A glutamine on one helix of this target, a LysR-family helix-turn-helix regulatory protein from Actinomycetes, served as the hub of the binding site. The starting nanobody reached it with two loops and its framework. The structures and binding effects described here all came from computational prediction, not from experiment.

The target sequence, possibly a single domain of the protein: MNERELQAFVSVAQHGRMDLAARSLGYSQPAVSYQIKCLEQTLGTRLFARNSNGAVLTRAGRLMLPSAQAVLVLMAGIKTSTTVNVPVAA

The starting nanobody, numbered sequentially rather than by an antibody scheme: QVKLEESGGGLVQAGGSLRLSCAASGRTYLLSSMGWFRQTPGKERELVAAINLFDGGTHYADSVKGRFTISRDNAKSTVYLQMNSLKPEDTAVYYCAASRDLRDYDYWGPGTQVTVSS

Predicted structure:
């Protein structure tokens, strides 16, 4: 389980579709789909129920989402605390 | 980094409508919610409407319920405020804002003026 997998998960949850999440992240859709599959395999559960129109969080996905986002916020904080260009508004 | 950019403000007669847009760019996966605040001279900013970026839940100030609708574009990280039945009291600078934790708004746009003439 890594940052890129968590970014893919949170972005797909935000957009409701893997192709839209991919555009937002600057990745290909196959890369995003692969990261979600890797994350689901690591956790032993599906995080999205999928249909022809998009991706909807499962119960496990909804329960995980706050923790996944919290980890990403902390990782971003670590990165910015070590750079010259620290965001003023944060 | 997250950057917010508003558009759609302007002058409109009472009873009219405007649609504000806010585009978010950068690390938008950090965001939990987006919303609109407004400010009149000499007063503090007040929350007008907010939307949760994960479940789509919305919240409105009592003064705008039934007249304003917040929504988002699932194709881009863009949030809209549809303002109908505008009143002179709605005249303000409208700011797009975004939050990482649903409590504190960490990111702000530069603001767009909405003026409602009677």
């Amino acid at each position: 389980m890594n940052e890129r997998e968590l970014q893919a998960f949170v972005s797909v949850a935000q957009h409701g579709r893997m192709d839209l999440a991919a555009r937002s992240l600057g990745y290909s859709q196959p890369a995003v789909s692969y990261q979600i599959k890797c994350l689901e395999q690591t956790l032993g559960t599906r995080l999205f129920a999928r249909n022809s129109n998009g991706a909807v969080l499962t119960r496990a996905g909804r329960l995980m989402l706050p923790s996944a986002q919290a980890v990403l916020v902390l990782m971003a904080g670590i990165k910015t605390s070590t750079t010259v260009n620290v965001p003023v508004a944060a | 980094q997250v950057k917010l950019e508003e558009s759609g403000g302007g002058l409109v007669q009472a009873g009219g409508s405007l649609r504000l847009s806010c585009a978010a760019s950068g690390r938008t996966y950090l965001l939990s919610s987006m919303g609109w605040f407004r400010q009149t001279p000499g007063k503090e900013r007040e929350l007008v409407a907010a939307i949760n970026l994960f479940d789509g839940g919305t919240h409105y100030a009592d003064s705008v319920k039934g007249r304003f609708t917040i929504s988002r574009d699932n194709a881009k990280s863009t949030v809209y405020l549809q303002m109908n039945s505008l009143k002179p009291e709605d005249t303000a600078v409208y700011y797009c804002a975004a939050s990482r934790d649903l409590r504190d708004y960490d990111y702000w746009g530069p603001g767009t003026q909405v003026t409602v003439s009677s």

That glutamine, Gln14, formed hydrogen bonds with the nanobody's CDR1 backbone and, through its own backbone, with framework Arg72. CDR1 also stretched across the target's Leu25, Leu72 and Val73, while CDR2 and CDR3 flanked it. Each candidate was compared with the parent sequence, the best design up to that point. Substitutions always refer to the nanobody.

## Candidate 1: Tyr29→Thr

Tyr29 in CDR1 hydrogen-bonded to the target's Gln7 and lay against Leu25 and Leu72, while its backbone bonded to Gln69. Threonine here was predicted to weaken binding, and the complex could not be modelled reliably. Threonine keeps a hydroxyl, but is probably too short to reach Gln7 or cover the leucines.

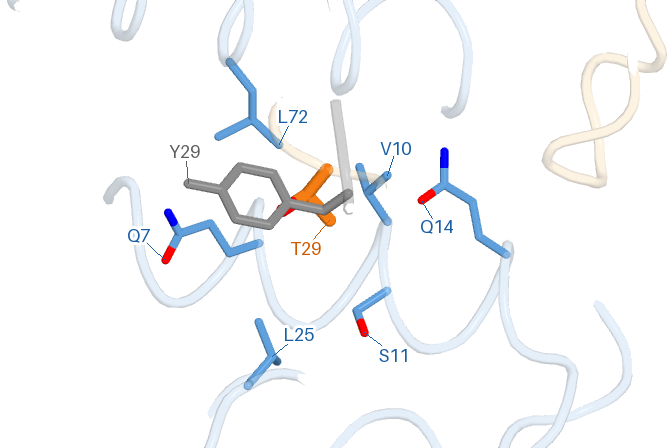
Tyr29→Thr near the target's Gln7, Leu25 and Leu72, with the old side chain gray, the new one orange and target residues blue. Throughout, dashed lines are the polar contacts of just the one model drawn; the description keeps to bonds found in a majority of the models.

## Candidate 2: Leu30→Tyr/Phe54→Pro

Leu30 in CDR1 rested on the target's Leu72, Val73 and Ala76. Phe54 in CDR2 nestled among Val10, Ala13, Gln14, Leu65 and Gln69. The double substitution ranked worse, with no dependable binding geometry. Tyrosine adds bulk, while proline removes a broad ring and constrains the backbone, so either could have been responsible.

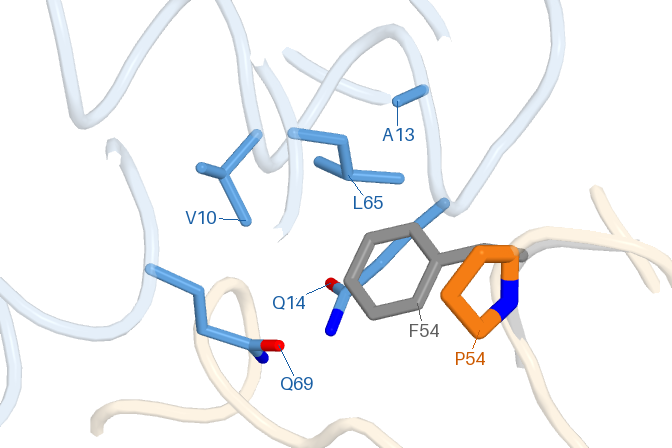
Phe54→Pro, overlaid on the parent's pose, with the target's Val10, Ala13, Gln14, Leu65 and Gln69.

## Candidate 3: Leu30→Phe

This time only the leucine on the target's Leu72, Val73 and Ala76 changed. The substitution was predicted to be damaging and left the nanobody's placement uncertain. Since both residues are hydrophobic, shape is the likelier explanation: a rigid ring may not settle where leucine did.

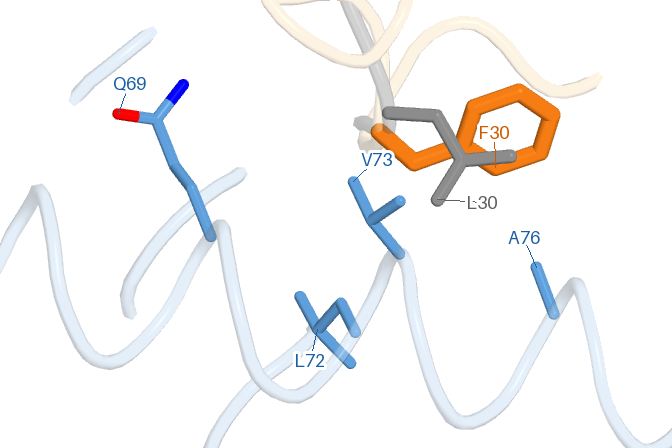
Leu30→Phe beside the target's Leu72, Val73 and Ala76.

## Candidate 4: Tyr29→Arg

Arginine replaced the tyrosine that spanned the target's Gln7, Leu25 and Leu72. The candidate ranked worse, and no trustworthy pose emerged. Arginine is long and can donate hydrogen bonds, but like threonine it lacks an aromatic ring, which these leucines appear to favor.

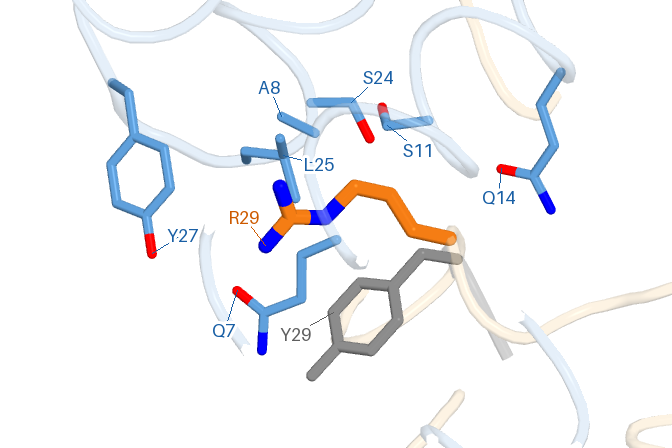
Tyr29→Arg, superimposed on the parent's pose, near the target's Gln7, Gln14 and Leu25.

## Candidate 5: Leu53→Thr

Leu53 in CDR2 only grazed the target's Gln14. Threonine was predicted to weaken binding, and the binding mode became uncertain. So faint a contact does not explain the loss, though leucine may have helped position neighboring Phe54.

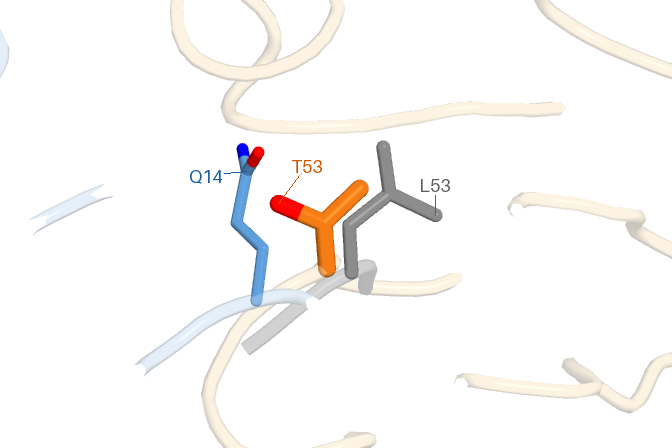
Leu53→Thr beside the target's Gln14.

## Candidate 6: Phe54→Ile

Isoleucine took the place of the ring lying between the target's Val10, Ala13, Gln14, Leu65 and Gln69. It ranked worse and gave no reliable complex. Hydrophobicity alone seemed insufficient, perhaps because a smaller, branched side chain cannot span these residues.

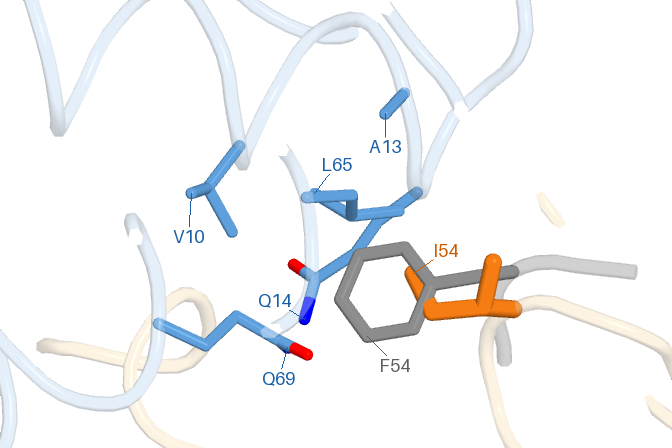
Phe54→Ile among the target's Val10, Ala13, Gln14, Leu65 and Gln69.

## Candidate 7: Leu31→Met

Leu31 in CDR1 used its backbone to hydrogen-bond with the target's Gln14 and Gln69. Methionine was predicted to be tolerated, ranking about level with the parent sequence, which stayed in place. Both bonds survived, as is plausible when the main chain makes the contacts and the new side chain is similar.

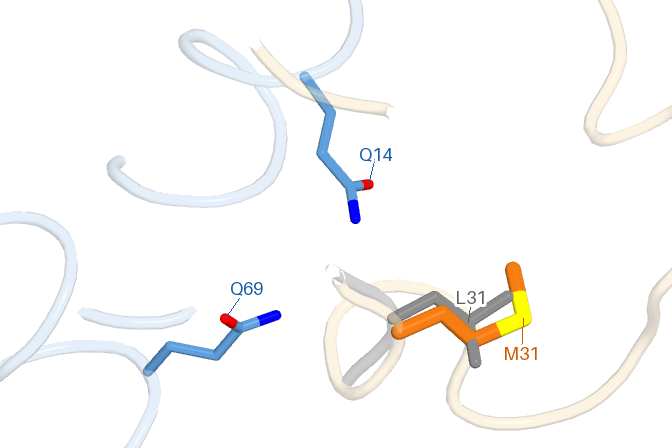
Leu31→Met with the target's Gln14 and Gln69.

## Candidate 8: Asp106→Glu

Asp106 in CDR3 brushed Ala89, near the end of the target chain. Lengthening it to glutamate left predicted binding essentially unchanged, and the substitution was not kept. Glu106 made no consistent contact, suggesting that this position lay outside the working interface.

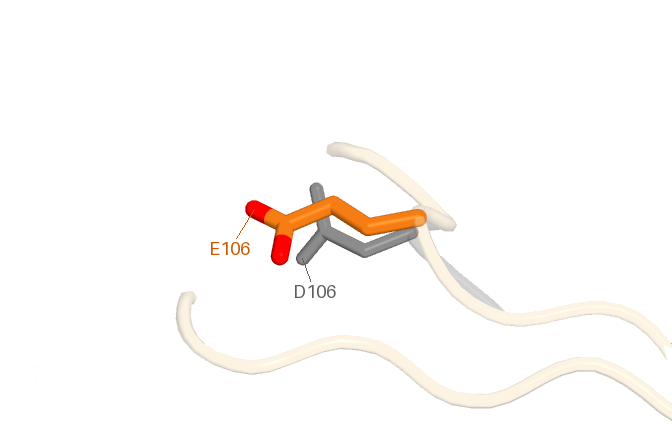
Asp106→Glu, with no target residue close enough to be drawn.

## Candidate 9: Leu30→Ile/Leu53→Gly

Two leucines changed together, one seated on the target's Leu72, Val73 and Ala76, the other skimming Gln14. The pair was predicted to be damaging, and the nanobody could not be placed with confidence. Isoleucine may have fitted poorly or glycine may have loosened CDR2; this candidate could not distinguish the two.

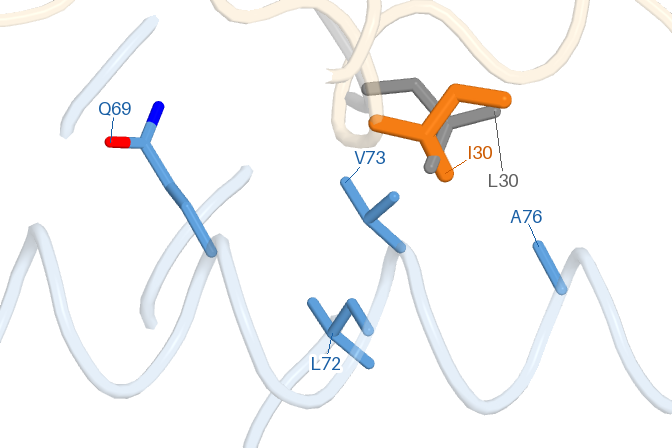
Leu30→Ile near the target's Leu72, Val73 and Ala76.

## Candidate 10: Thr28→Ile/Arg100→Thr

Thr28 in CDR1 made a backbone hydrogen bond to the target's Gln14, and Arg100 in CDR3 leaned on Val73. Together the substitutions were predicted to strengthen binding, and this candidate became the parent sequence.

Ile28 kept the backbone bond and added contact with the target's His15, while Thr100 still touched Val73. The nanobody's Leu102 now met Ala70, Val73 and Leu74, although its Ser32 lost a hydrogen bond to Gln69. Isoleucine offers more nonpolar surface to the histidine ring, and removing a bulky arginine may have let CDR3 settle closer. The credit belongs to the pair, as neither was tried alone.

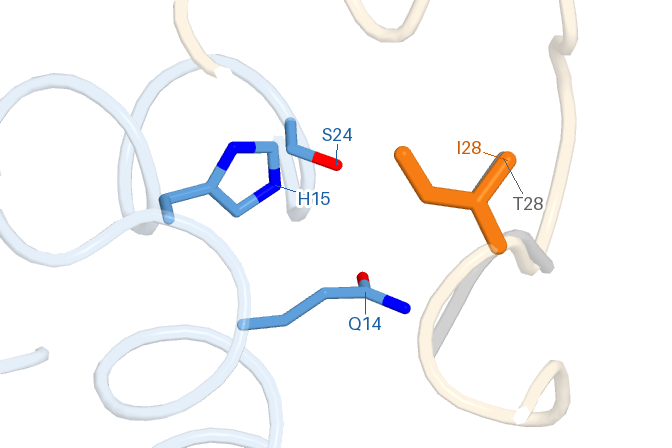
Thr28→Ile beside the target's Gln14, His15 and Ser24.

## Candidate 11: Arg27→Phe/Phe54→Ser

Arg27 in CDR1 sat near the similarly charged Lys79 of the target, while Phe54 filled the space between Val10, Ala13, Gln14, Leu65 and Gln69. The candidate ranked far worse, without a credible pose. Any relief of charge repulsion may have been outweighed by losing the ring at position 54, although Phe27 could also have done harm.

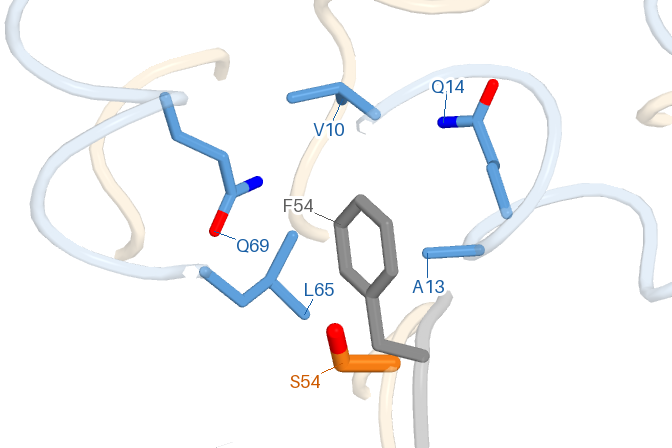
Phe54→Ser, laid onto the parent's pose, with the target's Val10, Ala13, Gln14, Leu65 and Gln69.

## Candidate 12: Asp101→Val

Asp101 in CDR3 made only glancing contact with the target's Pro66 and Gln69. Valine was predicted to be strongly advantageous and was carried forward, joining Ile28 and Thr100 in the parent sequence.

Val101 sat against the target's Gln69 and Ala70, while the nanobody's Leu102 gave up its own contact with Ala70. This stretch of helix offers no positive charge to pair with a carboxylate. A compact nonpolar side chain could probably bury itself there without the cost of stripping water from a charged group.

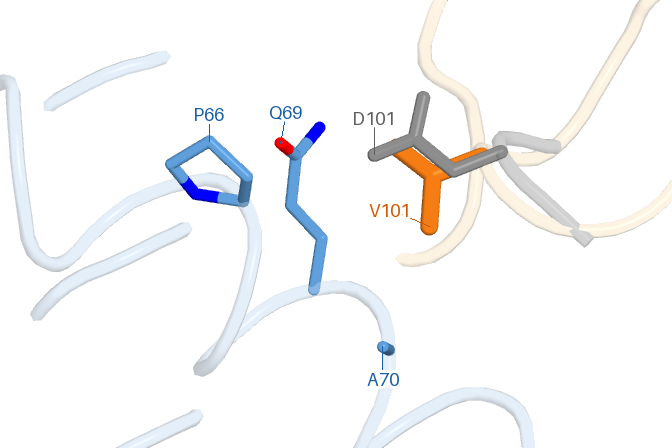
Asp101→Val near the target's Pro66, Gln69 and Ala70.

## Candidate 13: Leu30→Ile

Isoleucine was now tried alone in place of the leucine covering the target's Leu72, Val73 and Ala76. It ranked worse than the new parent sequence. Ile30 retained Leu72 and Val73 but lost Ala76. Branching closer to the backbone probably redistributed the same bulk in a way that fitted this patch less well.

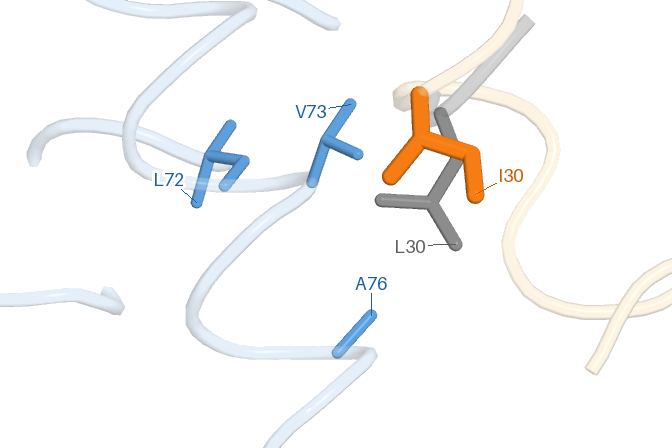
Leu30→Ile with the target's Leu72, Val73 and Ala76.

## Candidate 14: Leu30→Val/Leu102→Ile

Leu30 lay across the target's Leu72, Val73 and Ala76, and Leu102 in CDR3 across Val73 and Leu74. Changing both was predicted to weaken binding substantially. Ile102 preserved its contacts, whereas Val30 reached only Val73. That points toward the shorter side chain at position 30, though a cost from Ile102 cannot be excluded.

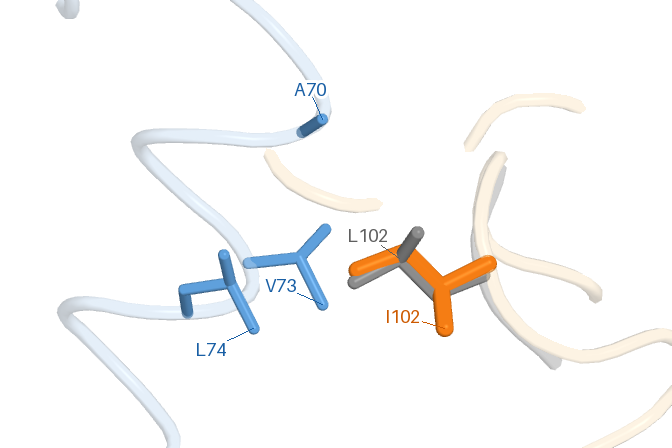
Leu102→Ile beside the target's Ala70, Val73 and Leu74.

## Candidate 15: Ile28→Thr/Thr100→Arg

These substitutions restored the starting residues while keeping Val101. Ile28 had touched the target's His15 and bonded to Gln14 through its backbone, and Thr100 had rested on Val73. The reversion ranked far worse, and the pose was no longer dependable. Val101 apparently could not sustain the interface without one or both of the earlier substitutions.

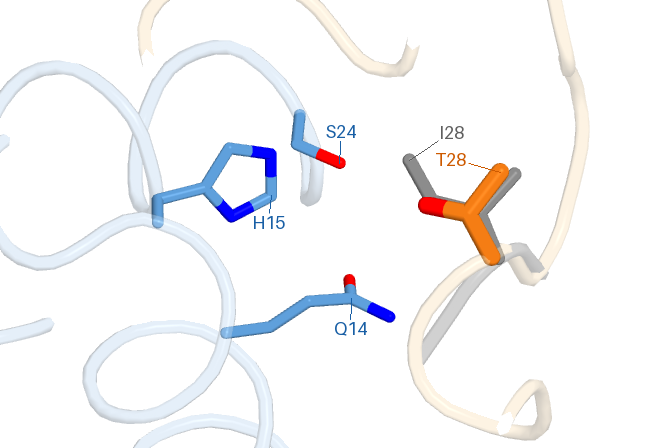
Ile28→Thr near the target's Gln14, His15 and Ser24.

## Candidate 16: Ser32→Thr/Val101→Glu

Ser32 in CDR1 now only skimmed the target's Gln69, while Val101 pressed against Gln69 and Ala70. The combination was predicted to be damaging.

Thr32 remained marginal, and Glu101 touched Pro66, Gln69 and Ala70. The nanobody's Leu102 regained Ala70, and its Gln1 hydrogen-bonded to the target's Thr80. The added contacts may not have paid for returning a negative charge to position 101, a reading consistent with the aspartate result, though Thr32 was not tested separately.

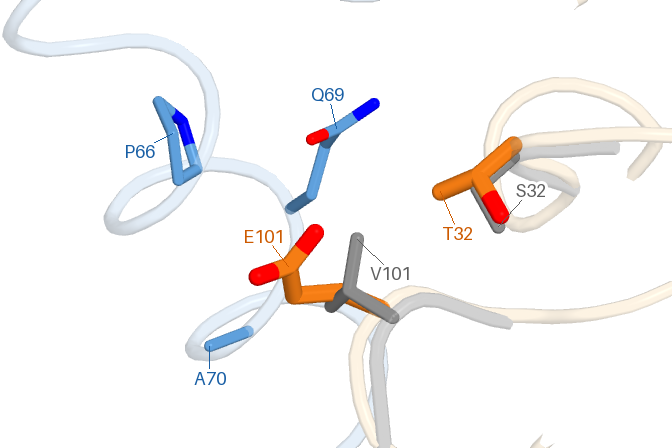
Val101→Glu and Ser32→Thr with the target's Pro66, Gln69 and Ala70.

## Candidate 17: Phe54→Thr

Threonine replaced the ring that bridged the target's Val10, Ala13, Gln14, Leu65 and Gln69. Predicted binding weakened sharply. Thr54 held on to Leu65 alone, and the nanobody's Ile28 lost its backbone bond to Gln14, although Leu31 regained one to Gln69. The ring therefore seemed both to fill its own site and to help keep CDR1 aligned.

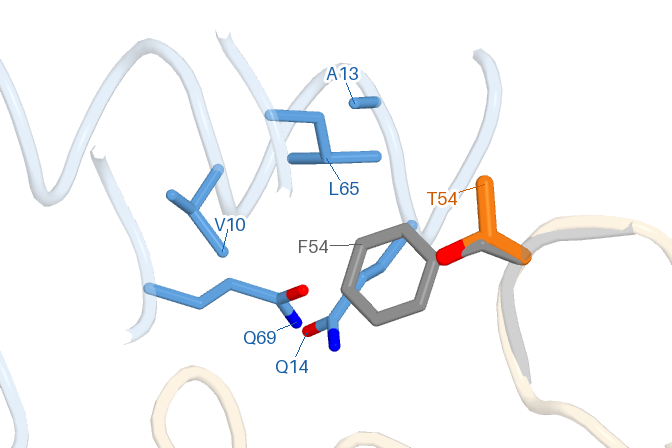
Phe54→Thr among the target's Val10, Ala13, Gln14, Leu65 and Gln69.

## What this target wants

The best design was candidate 12, carrying Thr28→Ile/Arg100→Thr/Asp101→Val. It ranked far better than the starting nanobody, and its interface was predicted with confidence.

Its sequence: QVKLEESGGGLVQAGGSLRLSCAASGRIYLLSSMGWFRQTPGKERELVAAINLFDGGTHYADSVKGRFTISRDNAKSTVYLQMNSLKPEDTAVYYCAASTVLRDYDYWGPGTQVTVSS

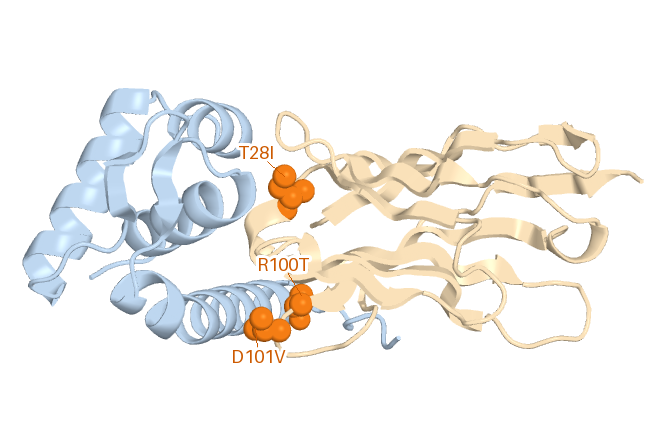
The final complex, with the target pale blue, the nanobody pale orange and the side chains that differ from the start as orange spheres.

The predictions favored a largely nonpolar, closely fitted surface around hydrogen bonds to the target's Gln14. In the final model those bonds came from the backbone of the nanobody's Ile28 and Leu31 and from its Arg72, while framework Ala75 touched the target's Leu20.

Three starting side chains appeared to anchor the interface. Tyr29 supplied a ring for the target's Leu25 and Leu72 and a hydrogen bond to Gln7. Leu30 matched Leu72, Val73 and Ala76 better than either phenylalanine or isoleucine. Phe54 spanned the site from Val10 to Leu65, and every candidate with a smaller residue there ranked worse.

In CDR3, the predictions favored small, uncharged residues: Val101 against the target's Gln69 and Ala70, and Thr100 against Val73, with Leu102 covering Val73 and Leu74. Thr100 is best kept with its partner Ile28, which reached the target's His15. Conservative substitutions at nanobody positions 31 and 106 made little predicted difference. The predictions argued against losing either aromatic anchor, reshaping Leu30, shrinking Leu53 despite its faint contact, or placing an acidic side chain at position 101.